Target, a putative epoxide hydrolase from Erythrobacteraceae (possibly one domain of it): MRKPEDVVDAMIAACNARDIESALACFDEDVFYHNVPLEPVTGHAGVRAVLEPFLGAAQEVDWVVHKSVSNGVDCVMNERTDRFLMPKGWAEMPVMGVFEVKDGKISAWRDYFDLAAAKPLLEG

Starting nanobody: EVQLVESGGGLVQTGGSLRLSCTASGSNSNLDIMGWYRQVPGTQYELVAGIITPNFLLYEDSVKGRFTISRDNAKNTLYLQMNSLKPEDTGMYYCAGRRSGTIPQSWGQGTQVTVSS

Modelled complex:
């Protein structure tokens, strides 16, 4: 049986590899994905529409998990820095993430962050 | 080669409105990451508003509530609706963009916005 934190770690590893298909495989078909400063999306199509361009905004992606806690059943929370390699160097976004996991798939993902930190991703 | 062409600039009174357009054409013209930048004489370019994903929009603090960025995928056109214009909004406005996974971005030639008292 896969622990909730292992499912989340696999999704993050897929993002670091910029492998959208492997990332999508970690999500439930009806997943709720919410970058909290923005409007939420649902489902694999919703996640792809947000995640794929976001991962492709940079030359490399390096999401670093600093702390992670889980209730061992269905909830994971992590503190991370989402790092994106831009021509002028690494851009870093401090993020707090909350994940709900059901039946071995992420069913909800909420990220809390300062929206202004994403400005370097526009300046390629 | 993608080409970006801005239009809609001009002279307008304080409090007025303008709508800028940026149409992408040429090969590889389906851009994902797009934005409007401006240069006030004697300064560096500054981001005015941008789109990283369809639902991930960014605005410079001084334009929030006054400017709205949007795009029309059918027309391959990015817009900037500028309301409640002020003299400090005067400058050359550039459209720039790129596809996800590509760097650097392509730039238009700019359109002048002049806001008079």
């Amino acid at each position: 049986m896969r622990k909730p934190e292992d499912v989340v770690d696999a999704m993050i590893a897929a993002c670091n590899a910029r492998d959208i298909e492997s990332a999508l495989a970690c999500f439930d078909e009806d997943v709720f994905y919410h970058n909290v400063p923005l409007e939420p999306v649902t489902g694999h199509a919703g996640v792809r529409a947000v995640l794929e361009p976001f991962l492709g905004a940079a030359q490399e992606v390096d999401w670093v998990v600093h702390k992670s806690v889980s209730n061992g059943v269905d909830c994971v929370m992590n503190e991370r820095t989402d790092r994106f390699l831009m021509p002028k160097g690494w851009a870093e976004m401090p993020v707090m993430g909350v994940f709900e996991v059901k039946d071995g798939k992420i069913s909800a993902w909420r990220d809390y962050f300062d929206l202004a930190a994403a400005k370097p991703l526009l300046e390629g | 080669e993608v080409q970006l062409v801005e239009s809609g600039g001009g002279l307008v009174q304080t409090g007025g409105s303008l709508r800028l357009s940026c149409t992408a054409s040429g090969s590889n013209s389906n851009l994902d990451i797009m934005g409007w930048y401006r240069q006030v004489p004697g300064t560096q370019y500054e981001l005015v508003a941008g789109i990283i994903t369809p639902n991930f929009l960014l605005y410079e603090d001084s334009v929030k509530g006054r400017f709205t960025i949007s795009r029309d995928n059918a027309k391959n056109t990015l817009y900037l609706q500028m309301n409640s214009l002020k003299p400090e909004d005067t400058g050359m406005y550039y459209c720039a963009g790129r596809r996800s996974g590509t760097i650097p971005q392509s730039w238009g030639q700019g359109t002048q916005v002049t806001v008079s008292s």

The site is largely helical, spanning target residues A49 to A57 and L115 to E123, with L38, Q59, P87 and G124 nearby. Numbering is sequential along each chain, with no antibody scheme. All structures and outcomes here are computed, and none has been checked by experiment. Each round is compared with the reference, the best design up to that point.

## Round 1: I52L and I103L

The binder's I52, in CDR2, touches target A118, L121 and L122, while I103, in CDR3, touches target Q59, P87 and G124. The variant is predicted to bind more tightly and becomes the reference. L52 trades target A118 for F54, and L103 keeps the same partners. Leucine's branching may fit better at either position, despite a lost salt bridge from binder E60 to target K119.

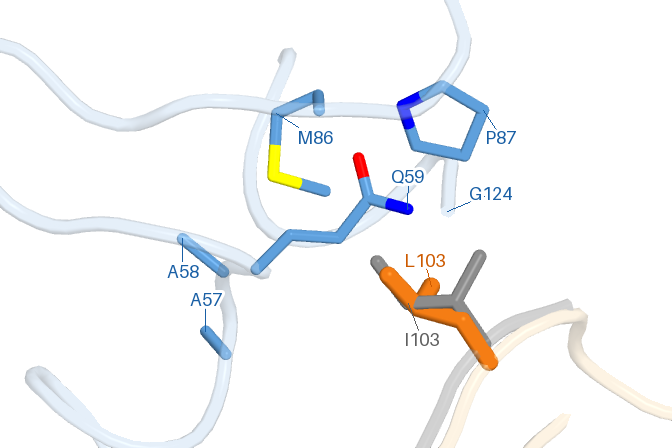
I103L near target Q59, P87 and G124, with the old side chain gray, the new one orange and target residues blue. These views use one predicted model apiece and draw its polar contacts as dashes; the description keeps to bonds found in a majority of the models.

## Round 2: R98F and L103F

In CDR3, R98 hydrogen-bonds to the target backbone at A57 and L121, and L103 lies against target Q59, P87 and G124. This pair greatly underperforms in silico and is dropped. No reliable complex emerges. Phenylalanine cannot supply arginine's hydrogen bonds, though extra bulk at 103 could also be responsible.

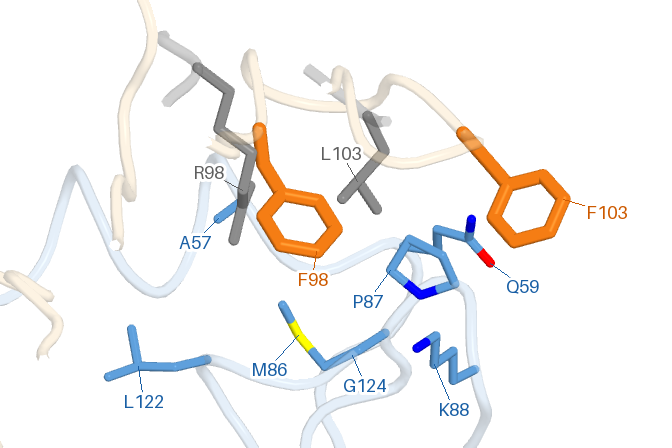
R98F and L103F with target A57, Q59, P87 and L122.

## Round 3: I33R

I33, in CDR1, rests against target A57 and L122. With arginine there, the design is a far poorer predicted binder, and the reference stands. The model finds no convincing placement, plausibly because a long, charged side chain suits this nonpolar spot badly.

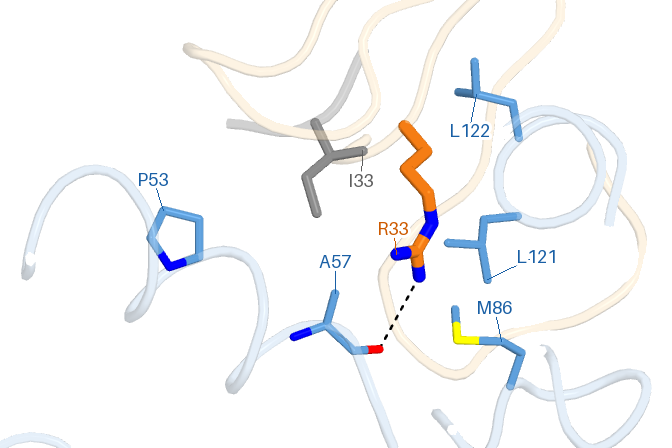
I33R with target P53, A57 and L122.

## Round 4: L52Y and S100D

The binder's L52 contacts target F54, L121 and L122, while S100, in CDR3, only grazes target E52, P53, G56 and A57. Predicted binding is much weaker, so neither replacement stays. With no dependable structure, the cause is uncertain: tyrosine may crowd the hydrophobic patch, or aspartate may be repelled by target E52.

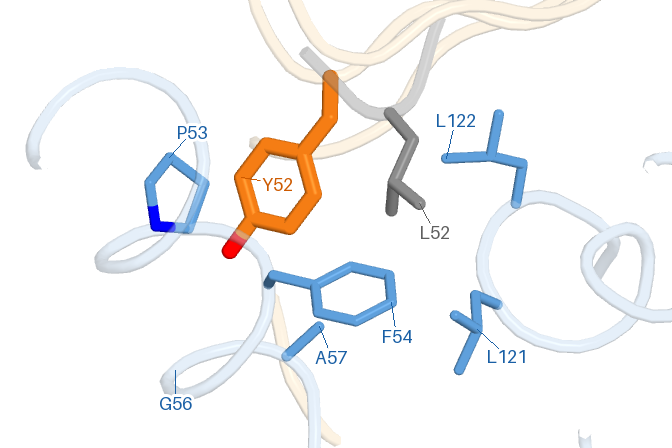
L52Y with target F54, L121 and L122.

## Round 5: P54Y and Q105V

The binder's P54, in CDR2, brushes target A49, and Q105, in CDR3, is at the fringe of target L122, E123 and G124. The variant underperforms badly in silico and is discarded. Its binding mode is unresolved, and such light original contacts explain little. Losing proline could alter the loop's shape, while valine removes a polar group.

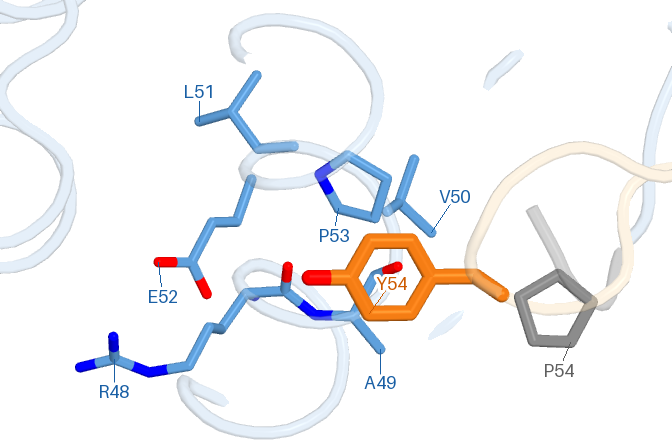
P54Y near target A49 and V50, with the variant laid onto the earlier design's pose.

## Round 6: T53G and F56L

In CDR2, T53 touches target P53, and F56 spreads across target L38, F54, F113, L115 and A118. The result is a much better predicted binder and the new reference. G53 hardly reaches the target, and L56 retains target L38, F54 and L115. However, binder L52 gains target P53, and binder P54 now sits against target A49 and V50. Smaller residues may let the loop settle closer, though neither replacement can be credited alone.

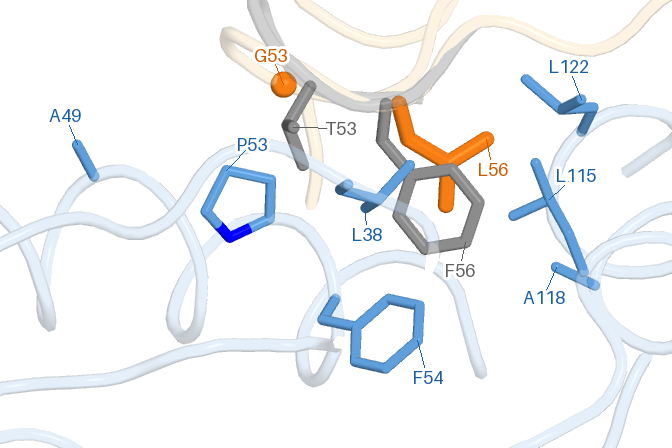
T53G and F56L with target L38, P53, F54 and L115.

## Round 7: Q105N

The binder's Q105 makes only glancing contact with target L122 and E123. The asparagine version outperforms in silico and is carried forward. N105 hydrogen-bonds to the backbone of target L122, as binder R98 now does too, and binder S100 bonds to the backbone of target P53. The shorter amide seems better placed to meet the end of the target helix.

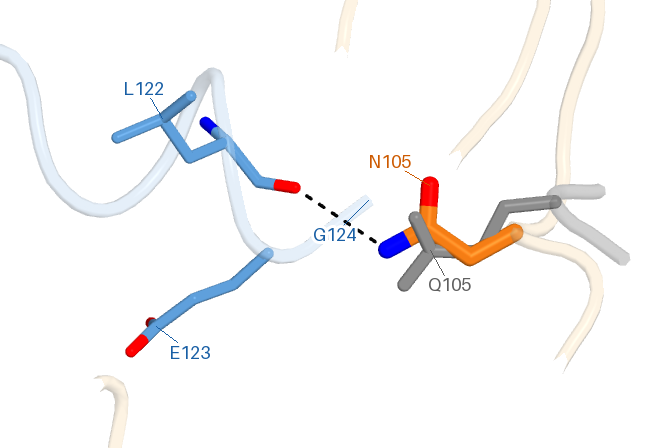
Q105N beside target L122, E123 and G124.

## Round 8: I33F

The binder's I33 still bridges target A57 and L122. This replacement is predicted to bind far more weakly and is rejected. F33 keeps only L122, and despite some new contacts elsewhere, binder R98 and S100 lose their hydrogen bonds to target A57 and P53. The ring probably nudges CDR3 away from that helix.

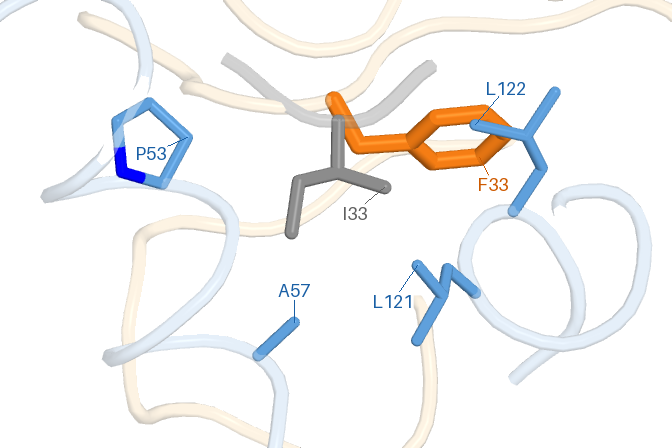
I33F with target A57 and L122.

## Round 9: N105I

The binder's N105 hydrogen-bonds to the backbone of target L122. Isoleucine makes a far poorer predicted binder, so asparagine stays. I105 finds no lasting contact, binder I33 loses target L122, and binder R98 loses its bond to target L121. A nonpolar side chain cannot replace the amide's hydrogen bond, and its neighbors apparently shift as well.

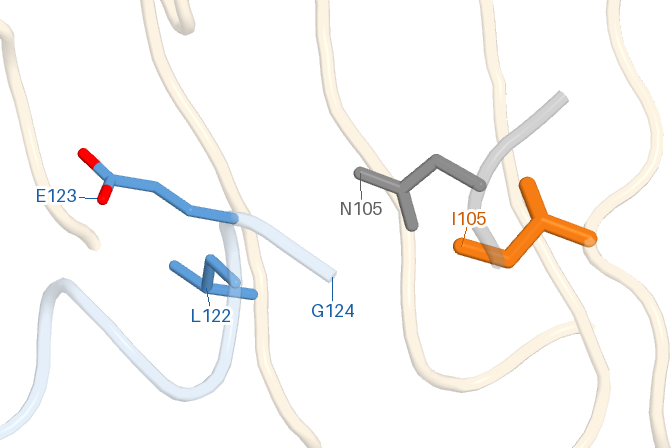
N105I beside target L122, E123 and G124.

## Round 10: R98W

The binder's R98 hydrogen-bonds to the target backbone at A57, L121 and L122. The variant underperforms heavily in silico, leaving the reference unchanged. No credible complex is obtained. A rigid indole with a single donor presumably cannot span the backbone carbonyls that arginine reaches.

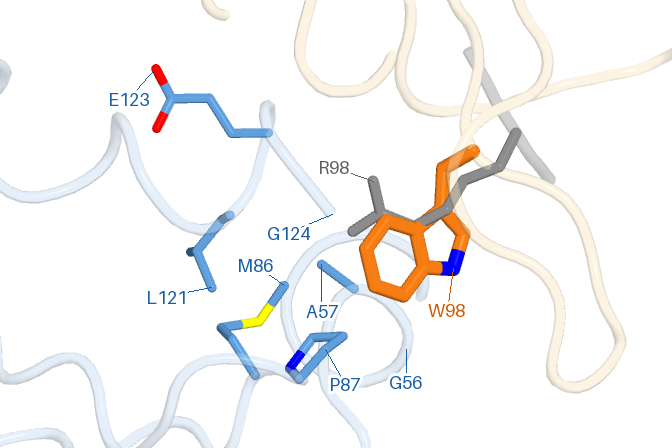
R98W near target A57 and L121, with the variant laid onto the earlier design's pose.

## Round 11: L103V

The binder's L103 covers target Q59, P87 and G124. With valine, the design is predicted to bind more weakly and is not kept. V103 reaches only Q59, and binder S100 loses its hold on target P53. Valine remains hydrophobic but looks too short to cover this patch.

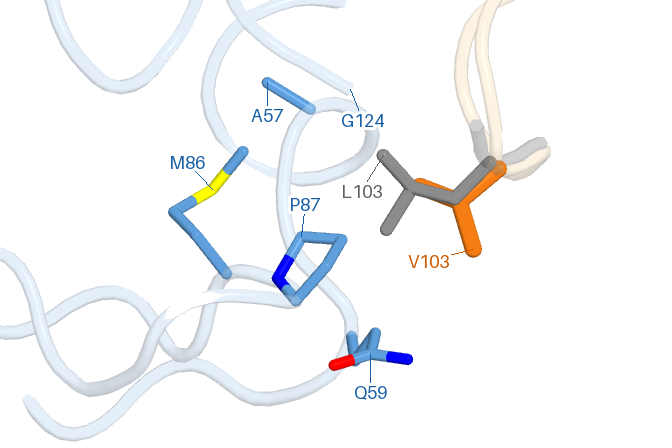
L103V with target Q59, P87 and G124.

## Round 12: R98S and G101A

The binder's R98 bonds to the target backbone at A57, L121 and L122, while G101, also in CDR3, forms a backbone-to-backbone hydrogen bond with target G56. Together the replacements give a much poorer predicted binder and are set aside. The nanobody docks differently, with S98 making no stable contact and A101 meeting target V50. Serine may lack the reach, or alanine may disturb a close approach that glycine allows.

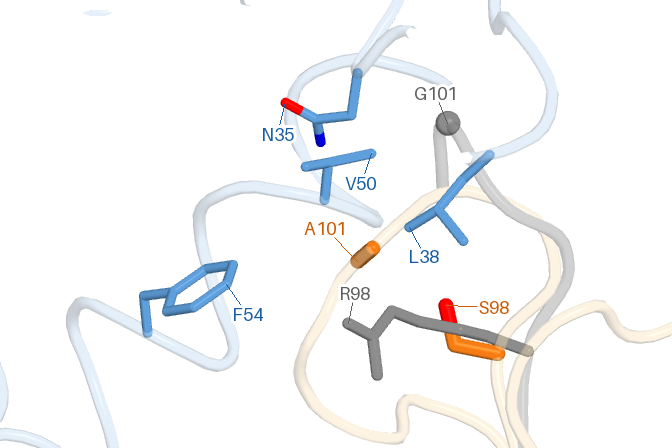
R98S and G101A near target L38, V50 and F54, with the old binder laid onto the new pose.

## Round 13: L103S

The starting point is again binder L103, against target Q59, P87 and G124. Serine is predicted to bind much more weakly, and leucine remains. S103 has no persistent partner, and binder R98 and S100 lose their bonds to target A57 and P53. The larger drop than with valine suggests that nonpolar bulk here steadies the rest of CDR3.

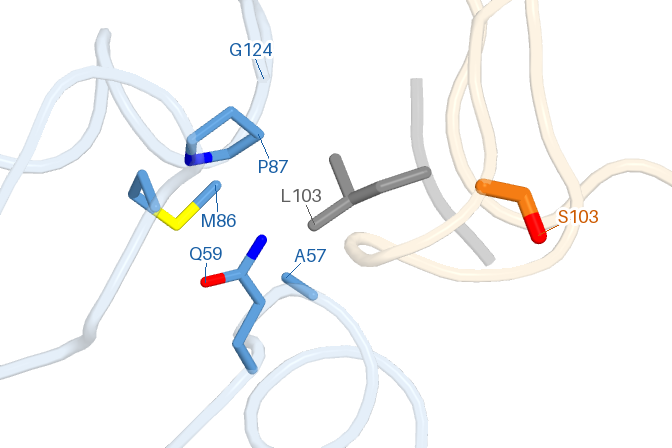
L103S with target Q59, P87 and G124.

## Round 14: R98L and S100W

The binder's R98 holds the target backbone at A57, L121 and L122, while S100 bonds to the backbone of target P53 and touches G56. In silico the pair underperforms by a wide margin and is dropped. No trustworthy arrangement is found. Losing arginine could suffice, as round 10 suggests, so this says little about tryptophan at 100.

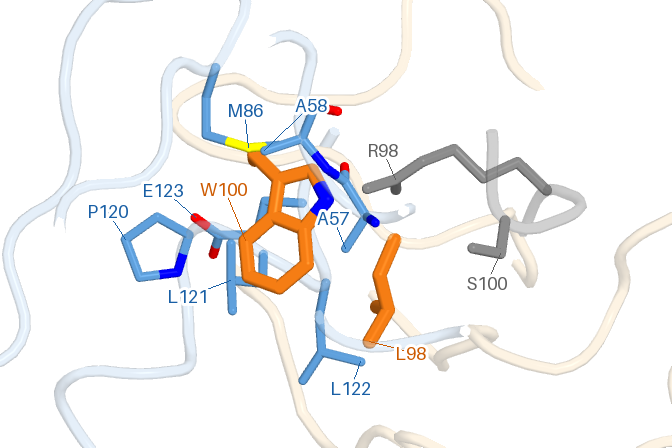
R98L and S100W near target A57, L121 and L122, with the variant laid onto the earlier design's pose.

## Round 15: S100M

The binder's S100 lies against target P53 and G56, hydrogen-bonding to the P53 backbone. The methionine variant is predicted to bind more tightly and takes over as the reference. M100 gives up that bond but keeps both contacts and adds target E52. Its long, flexible side chain probably covers enough helix surface to repay the loss.

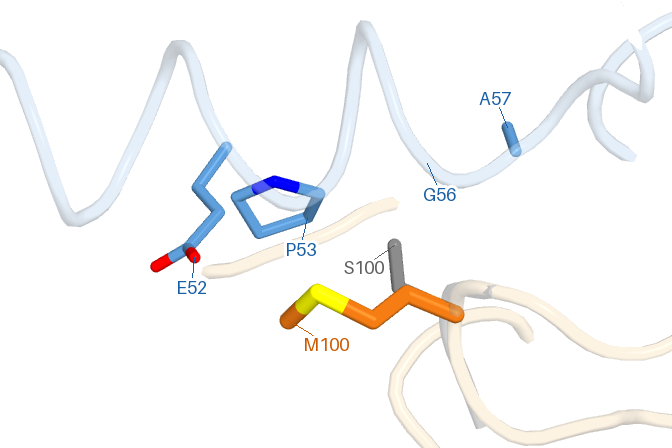
S100M with target E52, P53 and G56.

## Round 16: L52W and L57F

In CDR2, L52 contacts target P53, F54 and L121, while L57 only skims target L38 and L115. This is a far poorer predicted binder, and the reference holds. W52 swaps target L121 for A118 and L122, and F57 stays peripheral. Binder P54 loses target V50, and binder N55 loses both target L38 and a hydrogen bond to the E39 backbone. The added bulk may pry CDR2 outward.

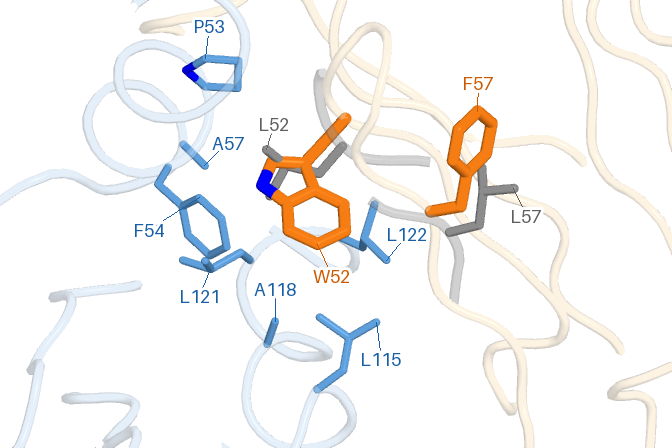
L52W and L57F with target P53, F54, L115 and L121.

## Round 17: L56W and L58F

In CDR2, L56 touches target L38, F54 and L115, and L58 touches target L115, K119 and L122. The variant is predicted to bind much more weakly and is not retained. W56 adds target A118, K119 and L122, but F58 loses L115, and binder N105 loses its bond to target L122. Broader contact need not mean better fit, and the rings may shift the nanobody out of position.

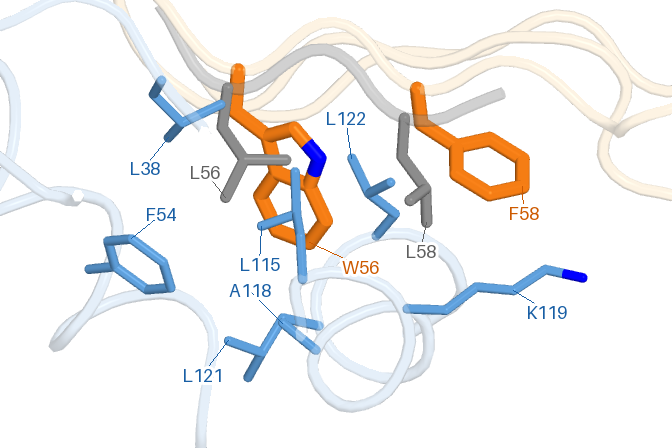
L56W and L58F with target L38, F54, L115, K119 and L122.

## Round 18: G53A and L103N

The binder's G53 just grazes target P53, and L103 rests on target Q59, P87 and G124. The pair strongly underperforms in silico and is discarded. The complex cannot be modelled with confidence. A polar residue at 103 is a likely cause, given the serine result, but alanine could also constrain CDR2.

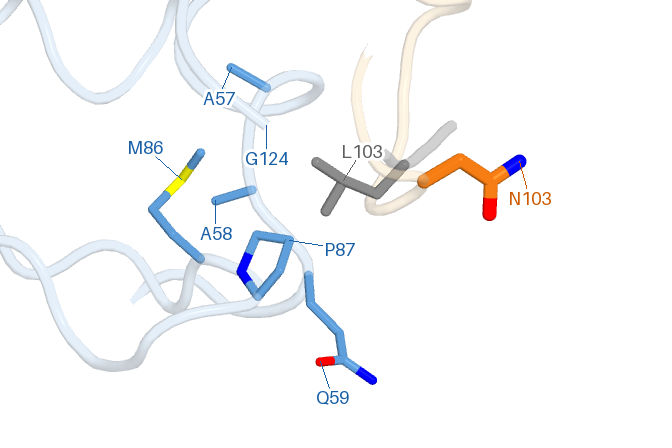
L103N with target Q59, P87 and G124.

## What this target wants

The best design overall comes from round 15 and carries I52L, T53G, F56L, S100M, I103L and Q105N. It is a far better predicted binder than the start, with a confidently modelled interface.

Final sequence: EVQLVESGGGLVQTGGSLRLSCTASGSNSNLDIMGWYRQVPGTQYELVAGILGPNLLLYEDSVKGRFTISRDNAKNTLYLQMNSLKPEDTGMYYCAGRRMGTLPNSWGQGTQVTVSS

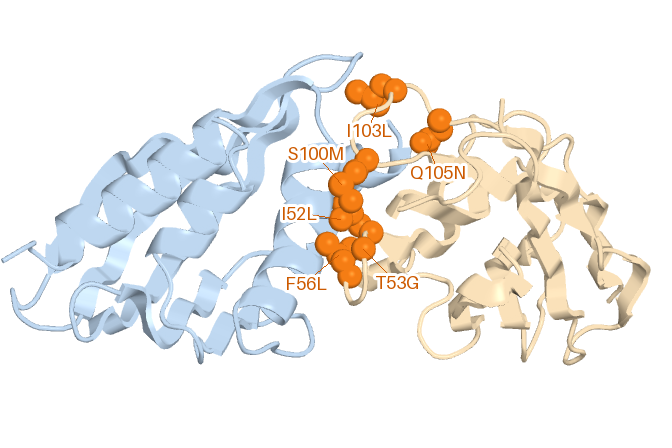
The final complex, with the target pale blue, the binder pale orange and side chains that differ from the start as orange spheres.

The predictions favor medium-sized aliphatic side chains on the hydrophobic surface around target L38, F54, A57, L115, L121 and L122. The binder supplies I33, L52, L56 and L58, supported by framework L47 and with a compact G53 in CDR2. Every variant introducing an aromatic at 33, 52, 56 or 58 fares much worse, although only I33F is tested alone.

They also favor hydrogen bonds to the target's exposed backbone. Binder R98 reaches target A57, L121 and L122, binder N105 reaches L122 and E123, framework Y37 reaches L122, and binder G101 pairs with G56. Along the rest of CDR3, the preference is for methionine at 100, against target E52, P53 and G56, and leucine at 103, against target Q59, P87 and G124.

On these predictions, avoid replacing R98, putting arginine or a ring at 33, shortening 103 or making it polar, and exchanging the amide at 105 for a hydrophobic side chain.